# A nanobody against a Lachnospiraceae DUF3310 domain-containing protein

The binder, a nanobody, covers a largely helical surface of a DUF3310 domain-containing protein from Lachnospiraceae. Exposed leucine, methionine and tyrosine side chains lie there among charged and polar ones. All structures and binding effects described here come from prediction, not laboratory measurement.

Target sequence: MKEIRPDHYKQTSLECFSVMKLFLGKRGFVAFCMGNVFKYLWRHEAKNGQEDVDKAGTYLMQLNDMKKHGELAKSDERKLESLMELYRKESEKYAQS

Starting binder: QVQLVESGGGLVQAGGSLRLSCAASGFTVRHHAMYWYRQAPGKEREWVAAIYGNKGSTEYADSVKGRFTISRDNAKNTVYLQMNSLKPEDTAVYYCYVLLSPEYWGQGTQVTVSA

This is the structural model for those sequences.
């Protein structure tokens, strides 16, 4: 089997997410997005600050879009709600300073 | 109250230019990632451009790279989309977007590019 090489495979961007969703499948893409939200919200103060919070936001946008299209299990919807609240709190650290 | 208000849309011939504005209130645009999306008739809404946080780094969909520029004026709390070399396939309603938990969308501004 030849390697899958879409043009976006080498970098993360908003367009790359649609290719990743097709490649990973729906449940795999949800796990990928949630893992990245945790990573960026965990590290932002120790690493890239607001840039990391913005990156977490891009993954949350994908999950929110999947929720709006009925593509999230109810348990994942509850996890998404928790992650959105954490994102809000962490974002406010940069709006206040 | 968070509000996004787009303006600057209109009718333009192919090859022309338009500048869209998104006036924001209720939050400070410099502190948040801001996005432009568009929706053509009969199609799903698609991402066009982003401007990120305090540093102002940008990203673009491949279909608009080199033709569109997202920018902001922090003093006016406004985000812009400069659209050059417009094509008929750019015809859509253009929306400004921010994720503040919850998400917020503007009302949209129509861009129509005639052949």
């Amino acid at each position: 089997m030849k390697e899958i090489r879409p043009d976006h495979y080498k970098q993360t961007s908003l367009e790359c997410f649609s290719v990743m969703k097709l490649f990973l499948g729906k449940r795999g893409f949800v796990a990928f997005c949630m893992g990245n939200v945790f990573k960026y919200l965990w590290r932002h103060e120790a690493k890239n600050g607001q840039e990391d919070v913005d990156k977490a936001g891009t993954y949350l946008m994908q999950l929110n879009d999947m929720k709006k299209h009925g593509e999230l299990a109810k348990s994942d919807e509850r996890k998404l709600e928790s992650l959105m609240e954490l994102y809000r709190k962490e974002s406010e650290k940069y709006a206040q300073s | 109250q968070v509000q996004l208000v787009e303006s600057g849309g209109g009718l333009v011939q192919a090859g022309g230019s338009l500048r869209l504005s998104c006036a924001a209130s209720g939050f400070t645009v410099r502190h948040h990632a801001m996005y432009w999306y568009r929706q053509a008739p009969g199609k799903e809404r698609e991402w066009v451009a982003a401007i990120y946080g305090n540093k102002g780094s940008t990203e673009y969909a491949d279909s608009v790279k080199g033709r569109f520029t997202i920018s902001r004026d922090n003093a006016k709390n406004t985000v812009y989309l400069q659209m050059n070399s417009l094509k008929p396939e750019d015809t859509a309603v253009y929306y400004c977007y921010v994720l503040l938990s919850p998400e917020y969308w503007g009302q949209g501004t129509q861009v129509t590019v005639s052949a």

Numbering is sequential along each chain rather than following an antibody scheme. Each round makes several mutations in the best design so far and is compared with it.

## Round 1: p.Tyr52Asp, p.Asn54Glu and p.Glu103Ser

Following p.Tyr52Asp, p.Asn54Glu and p.Glu103Ser, predicted binding is greatly reduced. In the starting binder's CDR2, Tyr52 rests against target Asp54, and Asn54 makes a backbone hydrogen bond with target Gln50. In CDR3, Glu103 hydrogen-bonds to target Asn64 and forms a salt bridge with target Lys68.

The variant has no reliable placement. Added acids may repel target Asp54, and serine cannot form a salt bridge. The starting design stays.

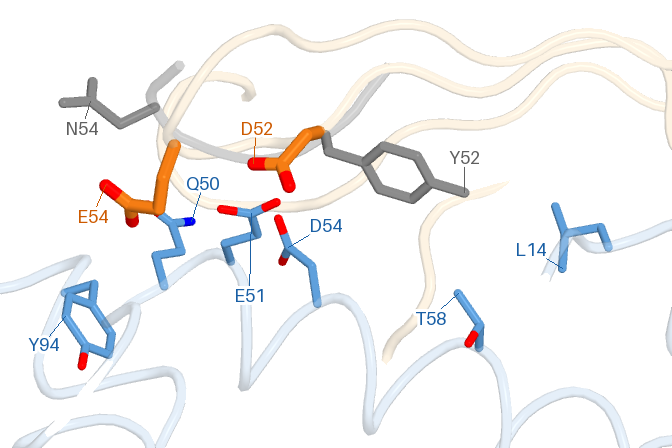
p.Tyr52Asp and p.Asn54Glu laid onto the earlier pose near target Gln50 and Asp54, with old side chains gray, new ones orange and target residues blue. Only one of the repeated predictions is pictured each time, with dashes for its possible hydrogen bonds; a bond that most other predictions lack is treated as absent in the text.

## Round 2: p.His31Trp and p.Tyr52Asp

Adding p.His31Trp and p.Tyr52Asp should make binding far weaker. Binder His31, in CDR1, has a backbone hydrogen bond with target Gln50 and leans on target Ala95. Tryptophan may crowd that spot, while aspartate again replaces the ring beside target Asp54. The model cannot settle on a complex, and both mutations are dropped.

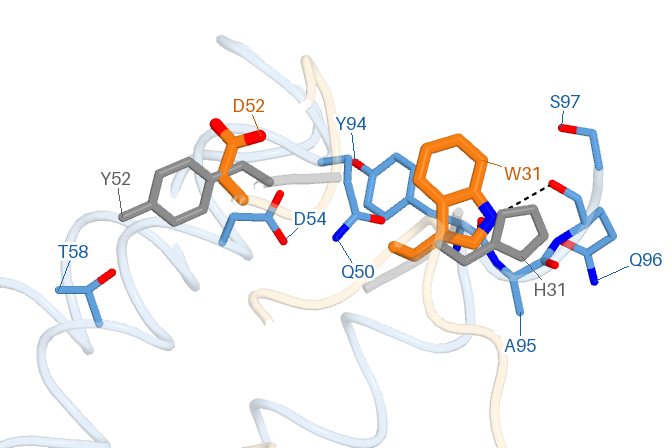
p.His31Trp and p.Tyr52Asp with target Gln50, Asp54 and Ala95.

## Round 3: p.Arg30Ile and p.Lys55Leu

Here is the prediction for p.Arg30Ile and p.Lys55Leu: binding is sharply down. Binder Arg30 (CDR1) only grazes target Gln50, and binder Lys55 (CDR2) only grazes target Glu51. Such light contacts do not explain why the variant lacks a credible pose, though losing positive charge near target acids could matter. Neither mutation is kept.

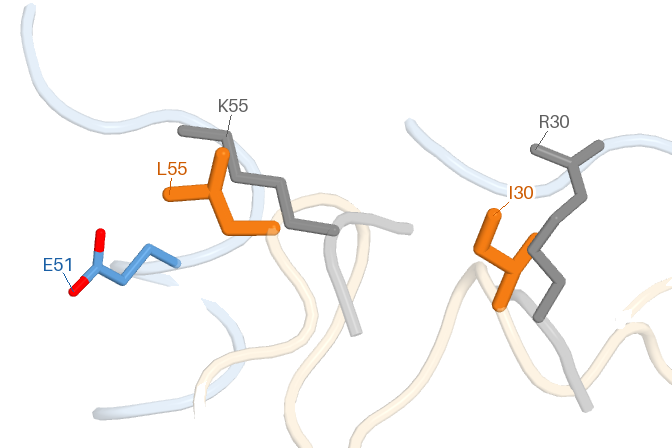
p.Arg30Ile and p.Lys55Leu with target Glu51.

## Round 4: p.His32Asn and p.Tyr52Lys

The computed outcome of p.His32Asn and p.Tyr52Lys is a large loss of binding. Binder His32 (CDR1) just brushes target Gln50 and Ser91. Lysine at binder position 52 could in principle pair with target Asp54, yet no dependable complex emerges. The tyrosine's flat surface may matter more than charge pairing. The pair is set aside.

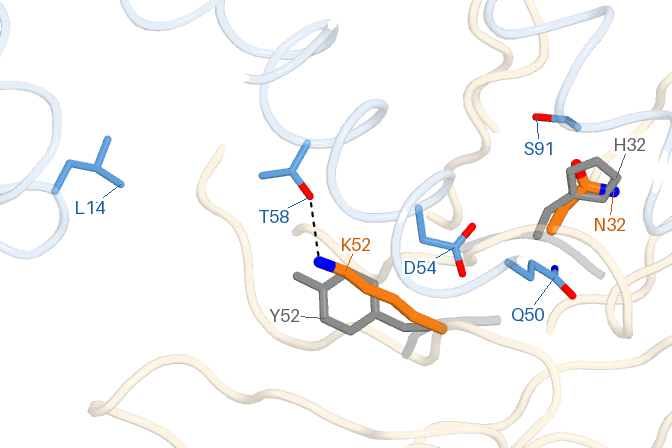
p.Tyr52Lys and p.His32Asn with target Gln50, Asp54 and Ser91.

## Round 5: p.His31Ile and p.Tyr52Phe

Applied to this binder, p.His31Ile and p.Tyr52Phe are predicted to be highly detrimental to binding. Phenylalanine retains the ring that meets target Asp54 and loses only the hydroxyl. Isoleucine puts a branched, nonpolar group beside target Gln50 and Ala95. With the pose now uncertain, either could be responsible, and the starting design remains the best so far.

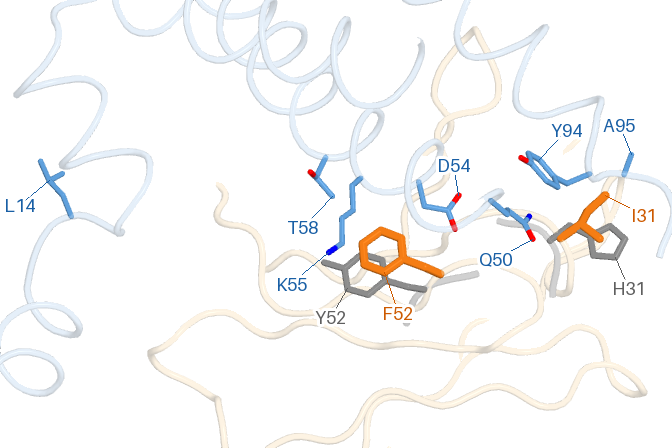
p.His31Ile and p.Tyr52Phe with target Gln50, Asp54 and Ala95.

## Round 6: p.Asn54Asp and p.Tyr97Arg

Relative to the best design so far, p.Asn54Asp and p.Tyr97Arg are likely beneficial for binding. In CDR3, Arg97 lies against target Met61 as the tyrosine did, and adds a salt bridge to target Asp65. Arginine's long nonpolar stem and charged tip plausibly suit these neighbors. Binder Asp54 loses the asparagine's backbone hydrogen bond and hardly reaches target Gln50.

Elsewhere, binder Arg30 and Ala33 gain backbone hydrogen bonds with target Gln50 and Asp54, respectively, and binder Tyr52 meets target Thr58. Binder Tyr37 leaves target Met61, and binder Glu103 loses its bond to target Asn64. Both mutations carry forward, with their separate effects unknown.

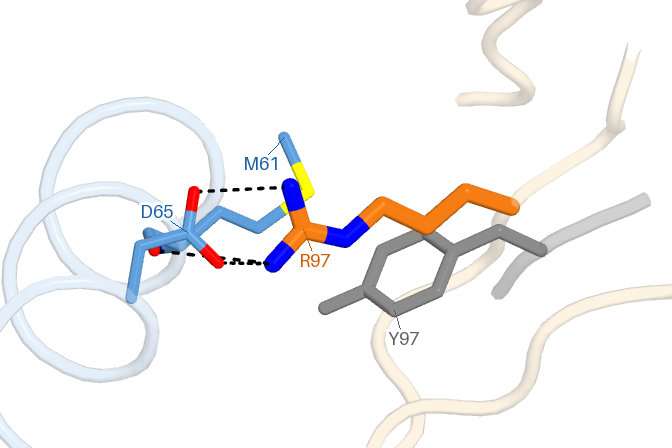
p.Tyr97Arg with target Met61 and Asp65.

## Round 7: p.Ala33His, p.Asp54Asn and p.Ser101Met

Following p.Ala33His, p.Asp54Asn and p.Ser101Met, modelled binding is much reduced. Binder Ala33 (CDR1) sits against target Asp54, and binder Ser101 (CDR3) against target Arg88. Larger side chains may not fit at these sites, while position 54 merely regains its original residue. The variant finds no convincing pose and is discarded.

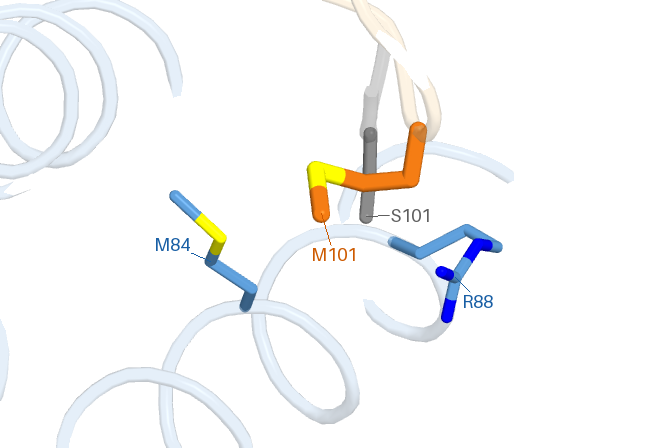
p.Ser101Met with target Met84 and Arg88.

## Round 8: p.Tyr52Leu and p.Gly53Ala

Adding p.Tyr52Leu and p.Gly53Ala is expected to make binding much weaker. Binder Tyr52 now spans target Asp54, Lys55 and Thr58, and binder Gly53 makes a backbone hydrogen bond with target Asp54. Leucine offers less surface, and alanine's methyl group could distort the loop. The binding position becomes unclear, and the round 6 design stays.

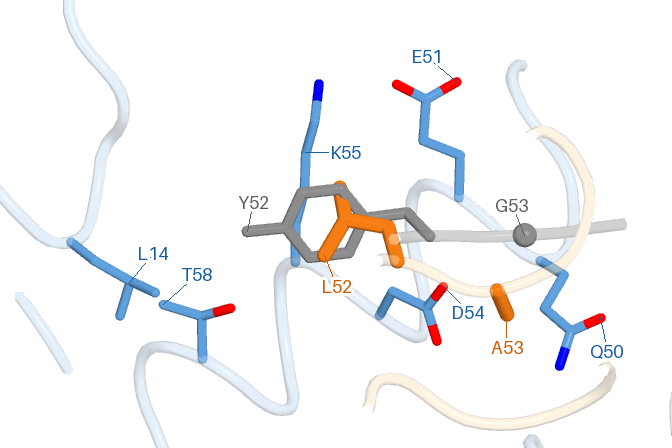
p.Tyr52Leu and p.Gly53Ala with target Asp54, Lys55 and Thr58.

## Round 9: p.Tyr52Gly and p.Arg97Ile

Here is the forecast for p.Tyr52Gly and p.Arg97Ile: binding is down steeply. Binder Gly52 scarcely contacts target Asp54, where tyrosine also reached Lys55 and Thr58. Binder Ile97 still meets target Met61 but has no salt bridge to target Asp65.

Binder Arg30 and Ala33 lose their backbone hydrogen bonds, and binder Tyr35 leaves target Leu14. Binder Arg45 approaches the like-charged target Lys68. New packing, of binder Tyr37 on target Met61 and binder Asp54 on target Gln50, apparently cannot compensate. Neither mutation is retained.

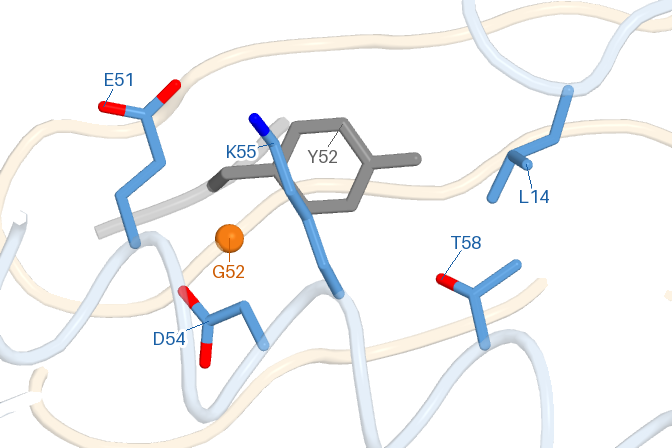
p.Tyr52Gly with target Asp54, Lys55 and Thr58.

## Round 10: p.Asp54Trp and p.Ser57Glu

The predicted outcome of p.Asp54Trp and p.Ser57Glu is a major loss of binding. Binder Ser57 (CDR2) hydrogen-bonds to target Glu51, so glutamate would set one acid against another. Tryptophan adds bulk where binder Asp54 only skims target Gln50. No trustworthy pose results, and both are dropped.

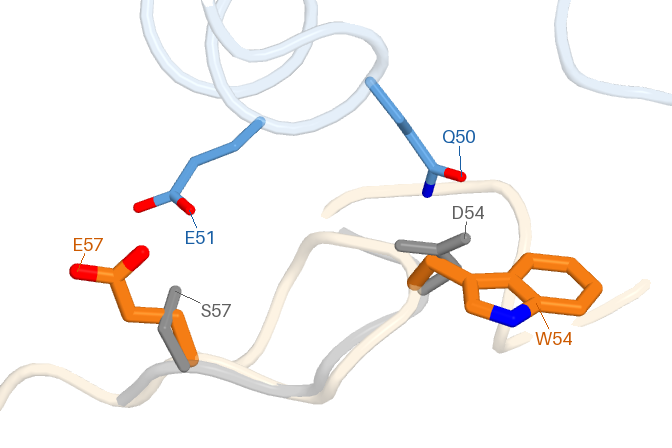
p.Ser57Glu and p.Asp54Trp laid onto the earlier pose, with target Gln50 and Glu51.

## Round 11: p.Tyr52Asp, p.Glu59Asp and p.Arg97Lys

Applied together, p.Tyr52Asp, p.Glu59Asp and p.Arg97Lys are predicted to harm binding severely. Binder Glu59 (CDR2) lightly touches target Thr12, Ser13, Leu14 and Lys55, and aspartate shortens its reach. Lysine preserves the charge facing target Asp65. Removing the ring beside target Asp54 is the most drastic change, but the unresolved complex cannot confirm it as the cause. None is kept.

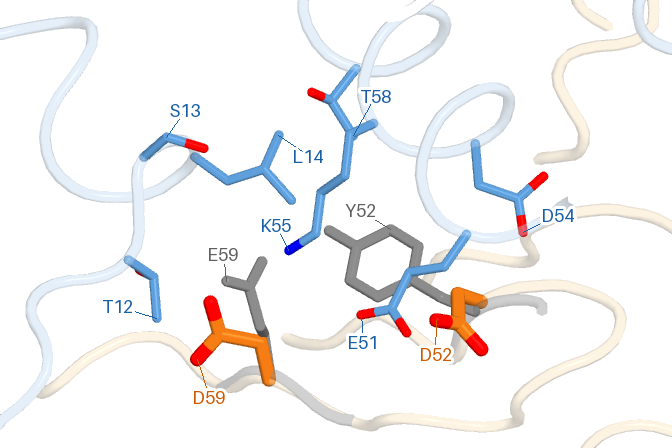
p.Tyr52Asp and p.Glu59Asp laid onto the earlier pose, with target Ser13, Asp54 and Lys55.

## Round 12: p.Ser57Gly and p.Leu100Phe

Compared with the best design so far, p.Ser57Gly and p.Leu100Phe are likely very detrimental to binding. Glycine removes the binder hydroxyl that bonds to target Glu51 and may loosen CDR2. Binder Leu100 (CDR3) has only marginal contact with target Arg88, which says little about phenylalanine's effect. The variant cannot be placed reliably and is set aside.

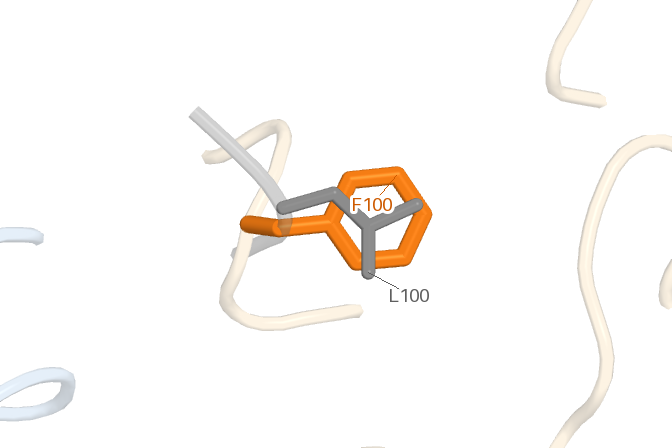
p.Leu100Phe, with no target residue close enough to be drawn.

## Round 13: p.Asp54Leu and p.Glu59Thr

Following p.Asp54Leu and p.Glu59Thr, expected binding falls sharply. Binder Asp54 and Glu59 make only glancing contacts, including those with target Gln50 and Lys55, respectively. These do not account for the absence of a well-defined complex, although both mutations remove charge from CDR2. The round 6 design remains the best so far.

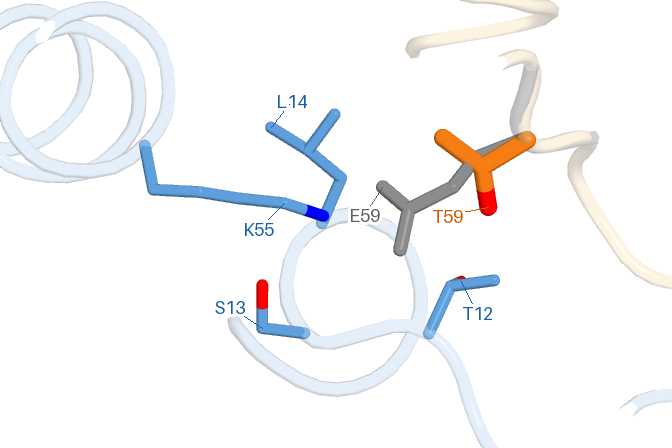
p.Glu59Thr laid onto the earlier pose, with target Thr12, Ser13, Leu14 and Lys55.

## Round 14: p.Ser101Ala, p.Pro102Glu and p.Glu103Asp

Adding p.Ser101Ala, p.Pro102Glu and p.Glu103Asp to CDR3 should make binding tighter, according to the model. Binder Ala101 keeps serine's contact with target Arg88. Binder Glu102 brushes target Met84, where proline had no steady partner. At binder position 103, glutamate paired with target Lys68 but lay near the acidic Asp65. The shorter aspartate gives up that salt bridge and sits against target Asn64, hydrogen-bonding to it.

Binder Arg97 gains a hydrogen bond to the backbone of target Met61, and binder Asp54 gains a backbone hydrogen bond with target Gln50. Against this, binder Arg30 and Ala33 lose their backbone bonds, binder His31 loses packing with target Tyr94, and binder Arg45 nears target Lys68. CDR3 may be better seated overall. All three mutations carry forward.

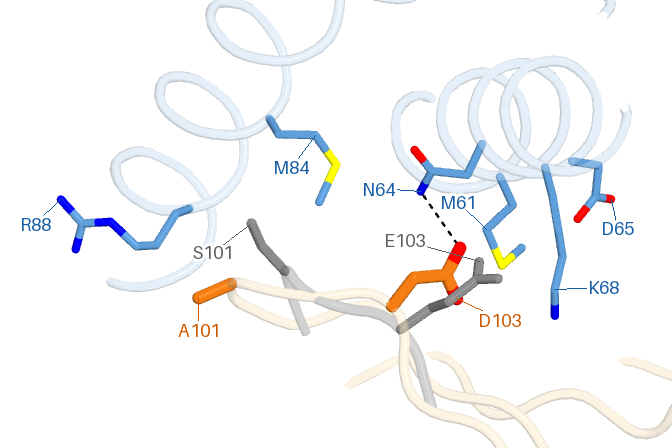
p.Glu103Asp and p.Ser101Ala with target Asn64, Asp65, Lys68 and Arg88.

## Round 15: p.His31Lys and p.His32Gln

Here is the prediction for p.His31Lys and p.His32Gln: binding is up. Binder Lys31 keeps the backbone hydrogen bond with target Gln50 but loses histidine's bond to the backbone of target Tyr94 and its contact with Ala95. Binder Gln32 has no steady partner, where histidine grazed target Gln50 and Ala95.

The gains appear elsewhere. Binder Asp54 settles against target Gln50, while target Arg88 acquires a backbone hydrogen bond with binder Ala101 and a salt bridge with binder Glu102. The benefit may therefore be indirect, through a small shift in pose. Both mutations are kept.

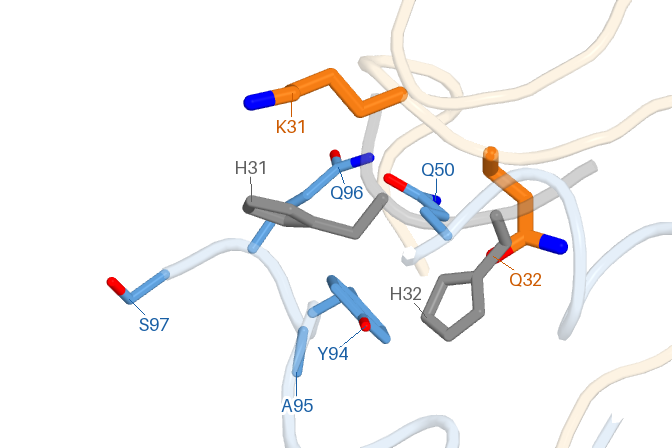
p.His31Lys and p.His32Gln with target Gln50, Tyr94 and Ala95.

## Round 16: p.Tyr52Arg and p.Leu99Thr

The modelled outcome of p.Tyr52Arg and p.Leu99Thr is a heavy loss of binding. Binder Leu99 (CDR3) nestles among target Gly57, Leu60, Met61, Met84 and Tyr87, with a backbone hydrogen bond to Tyr87. Smaller, more polar threonine probably fills this patch poorly, and arginine removes the ring beside target Asp54. No firm pose is found, and the round 15 design stays.

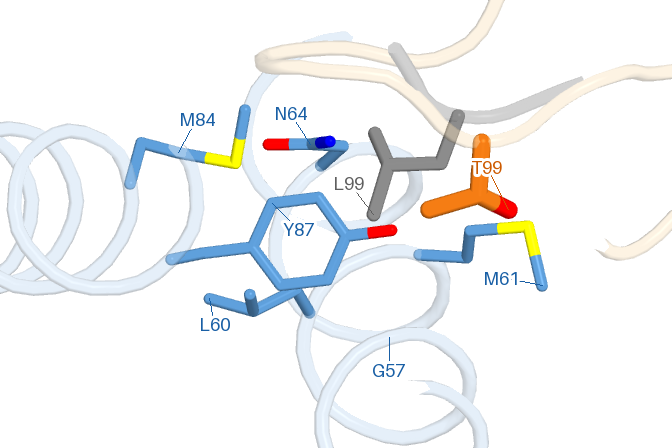
p.Leu99Thr laid onto the earlier pose, with target Leu60, Met61, Met84 and Tyr87.

## Round 17: p.Tyr35Lys and p.Leu99His

Applied to this binder, p.Tyr35Lys and p.Leu99His are predicted to be strongly detrimental to binding. Binder Tyr35 (CDR1) covers target Leu14, Thr58 and Met61, and binder Leu99 occupies the patch around target Met84 and Tyr87. Lysine and histidine would bring charge or polarity onto mostly nonpolar surface, which may be why the model cannot place the variant. Neither is kept.

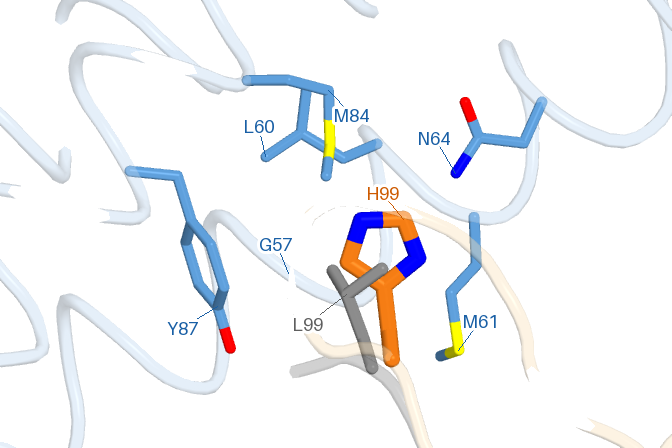
p.Leu99His laid onto the earlier pose, with target Leu60, Met61, Met84 and Tyr87.

## The resulting design

The round 15 design is the best overall, with a confidently modelled interface and far better predicted binding than the start. It carries p.His31Lys, p.His32Gln, p.Asn54Asp, p.Tyr97Arg, p.Ser101Ala, p.Pro102Glu and p.Glu103Asp.

Final binder: QVQLVESGGGLVQAGGSLRLSCAASGFTVRKQAMYWYRQAPGKEREWVAAIYGDKGSTEYADSVKGRFTISRDNAKNTVYLQMNSLKPEDTAVYYCRVLLAEDYWGQGTQVTVSA

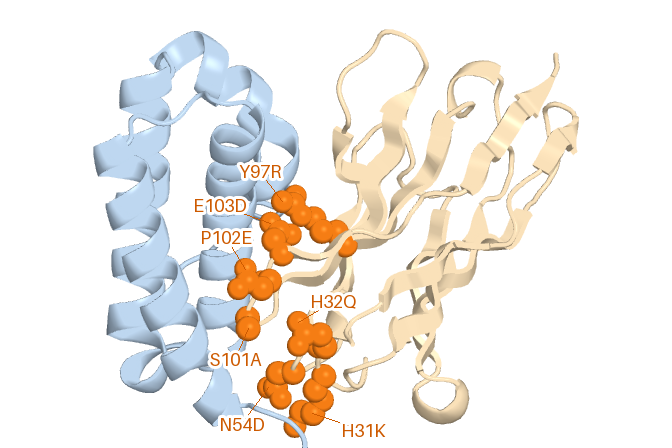
The whole final complex, with the target pale blue, the binder pale orange and side chains that differ from the start as orange spheres.

## What this target wants from a binder

No mutation is tested alone, so preferences at single positions are inferences. The predictions favor a nonpolar core, with binder Leu99 in the patch around target Met61, Met84 and Tyr87. Aromatic binder Tyr35 and framework Trp47 cover target Leu14. Against target Asp54, they favor binder Tyr52 alongside the small Ala33 and Gly53.

Around that core, they favor matched polar partners: binder Arg97 for target Met61 and Asp65, Asp103 for target Asn64, and Glu59 for target Lys55. Small Ala101 and acidic Glu102 suit target Arg88, while binder Lys31 and Asp54 meet target Gln50.

The predictions argue against replacing binder Tyr52, since every variant that does so fares much worse. They also discourage polar residues at binder positions 35 and 99, bulk at 33, 54 and 101, and loss of the serine at 57.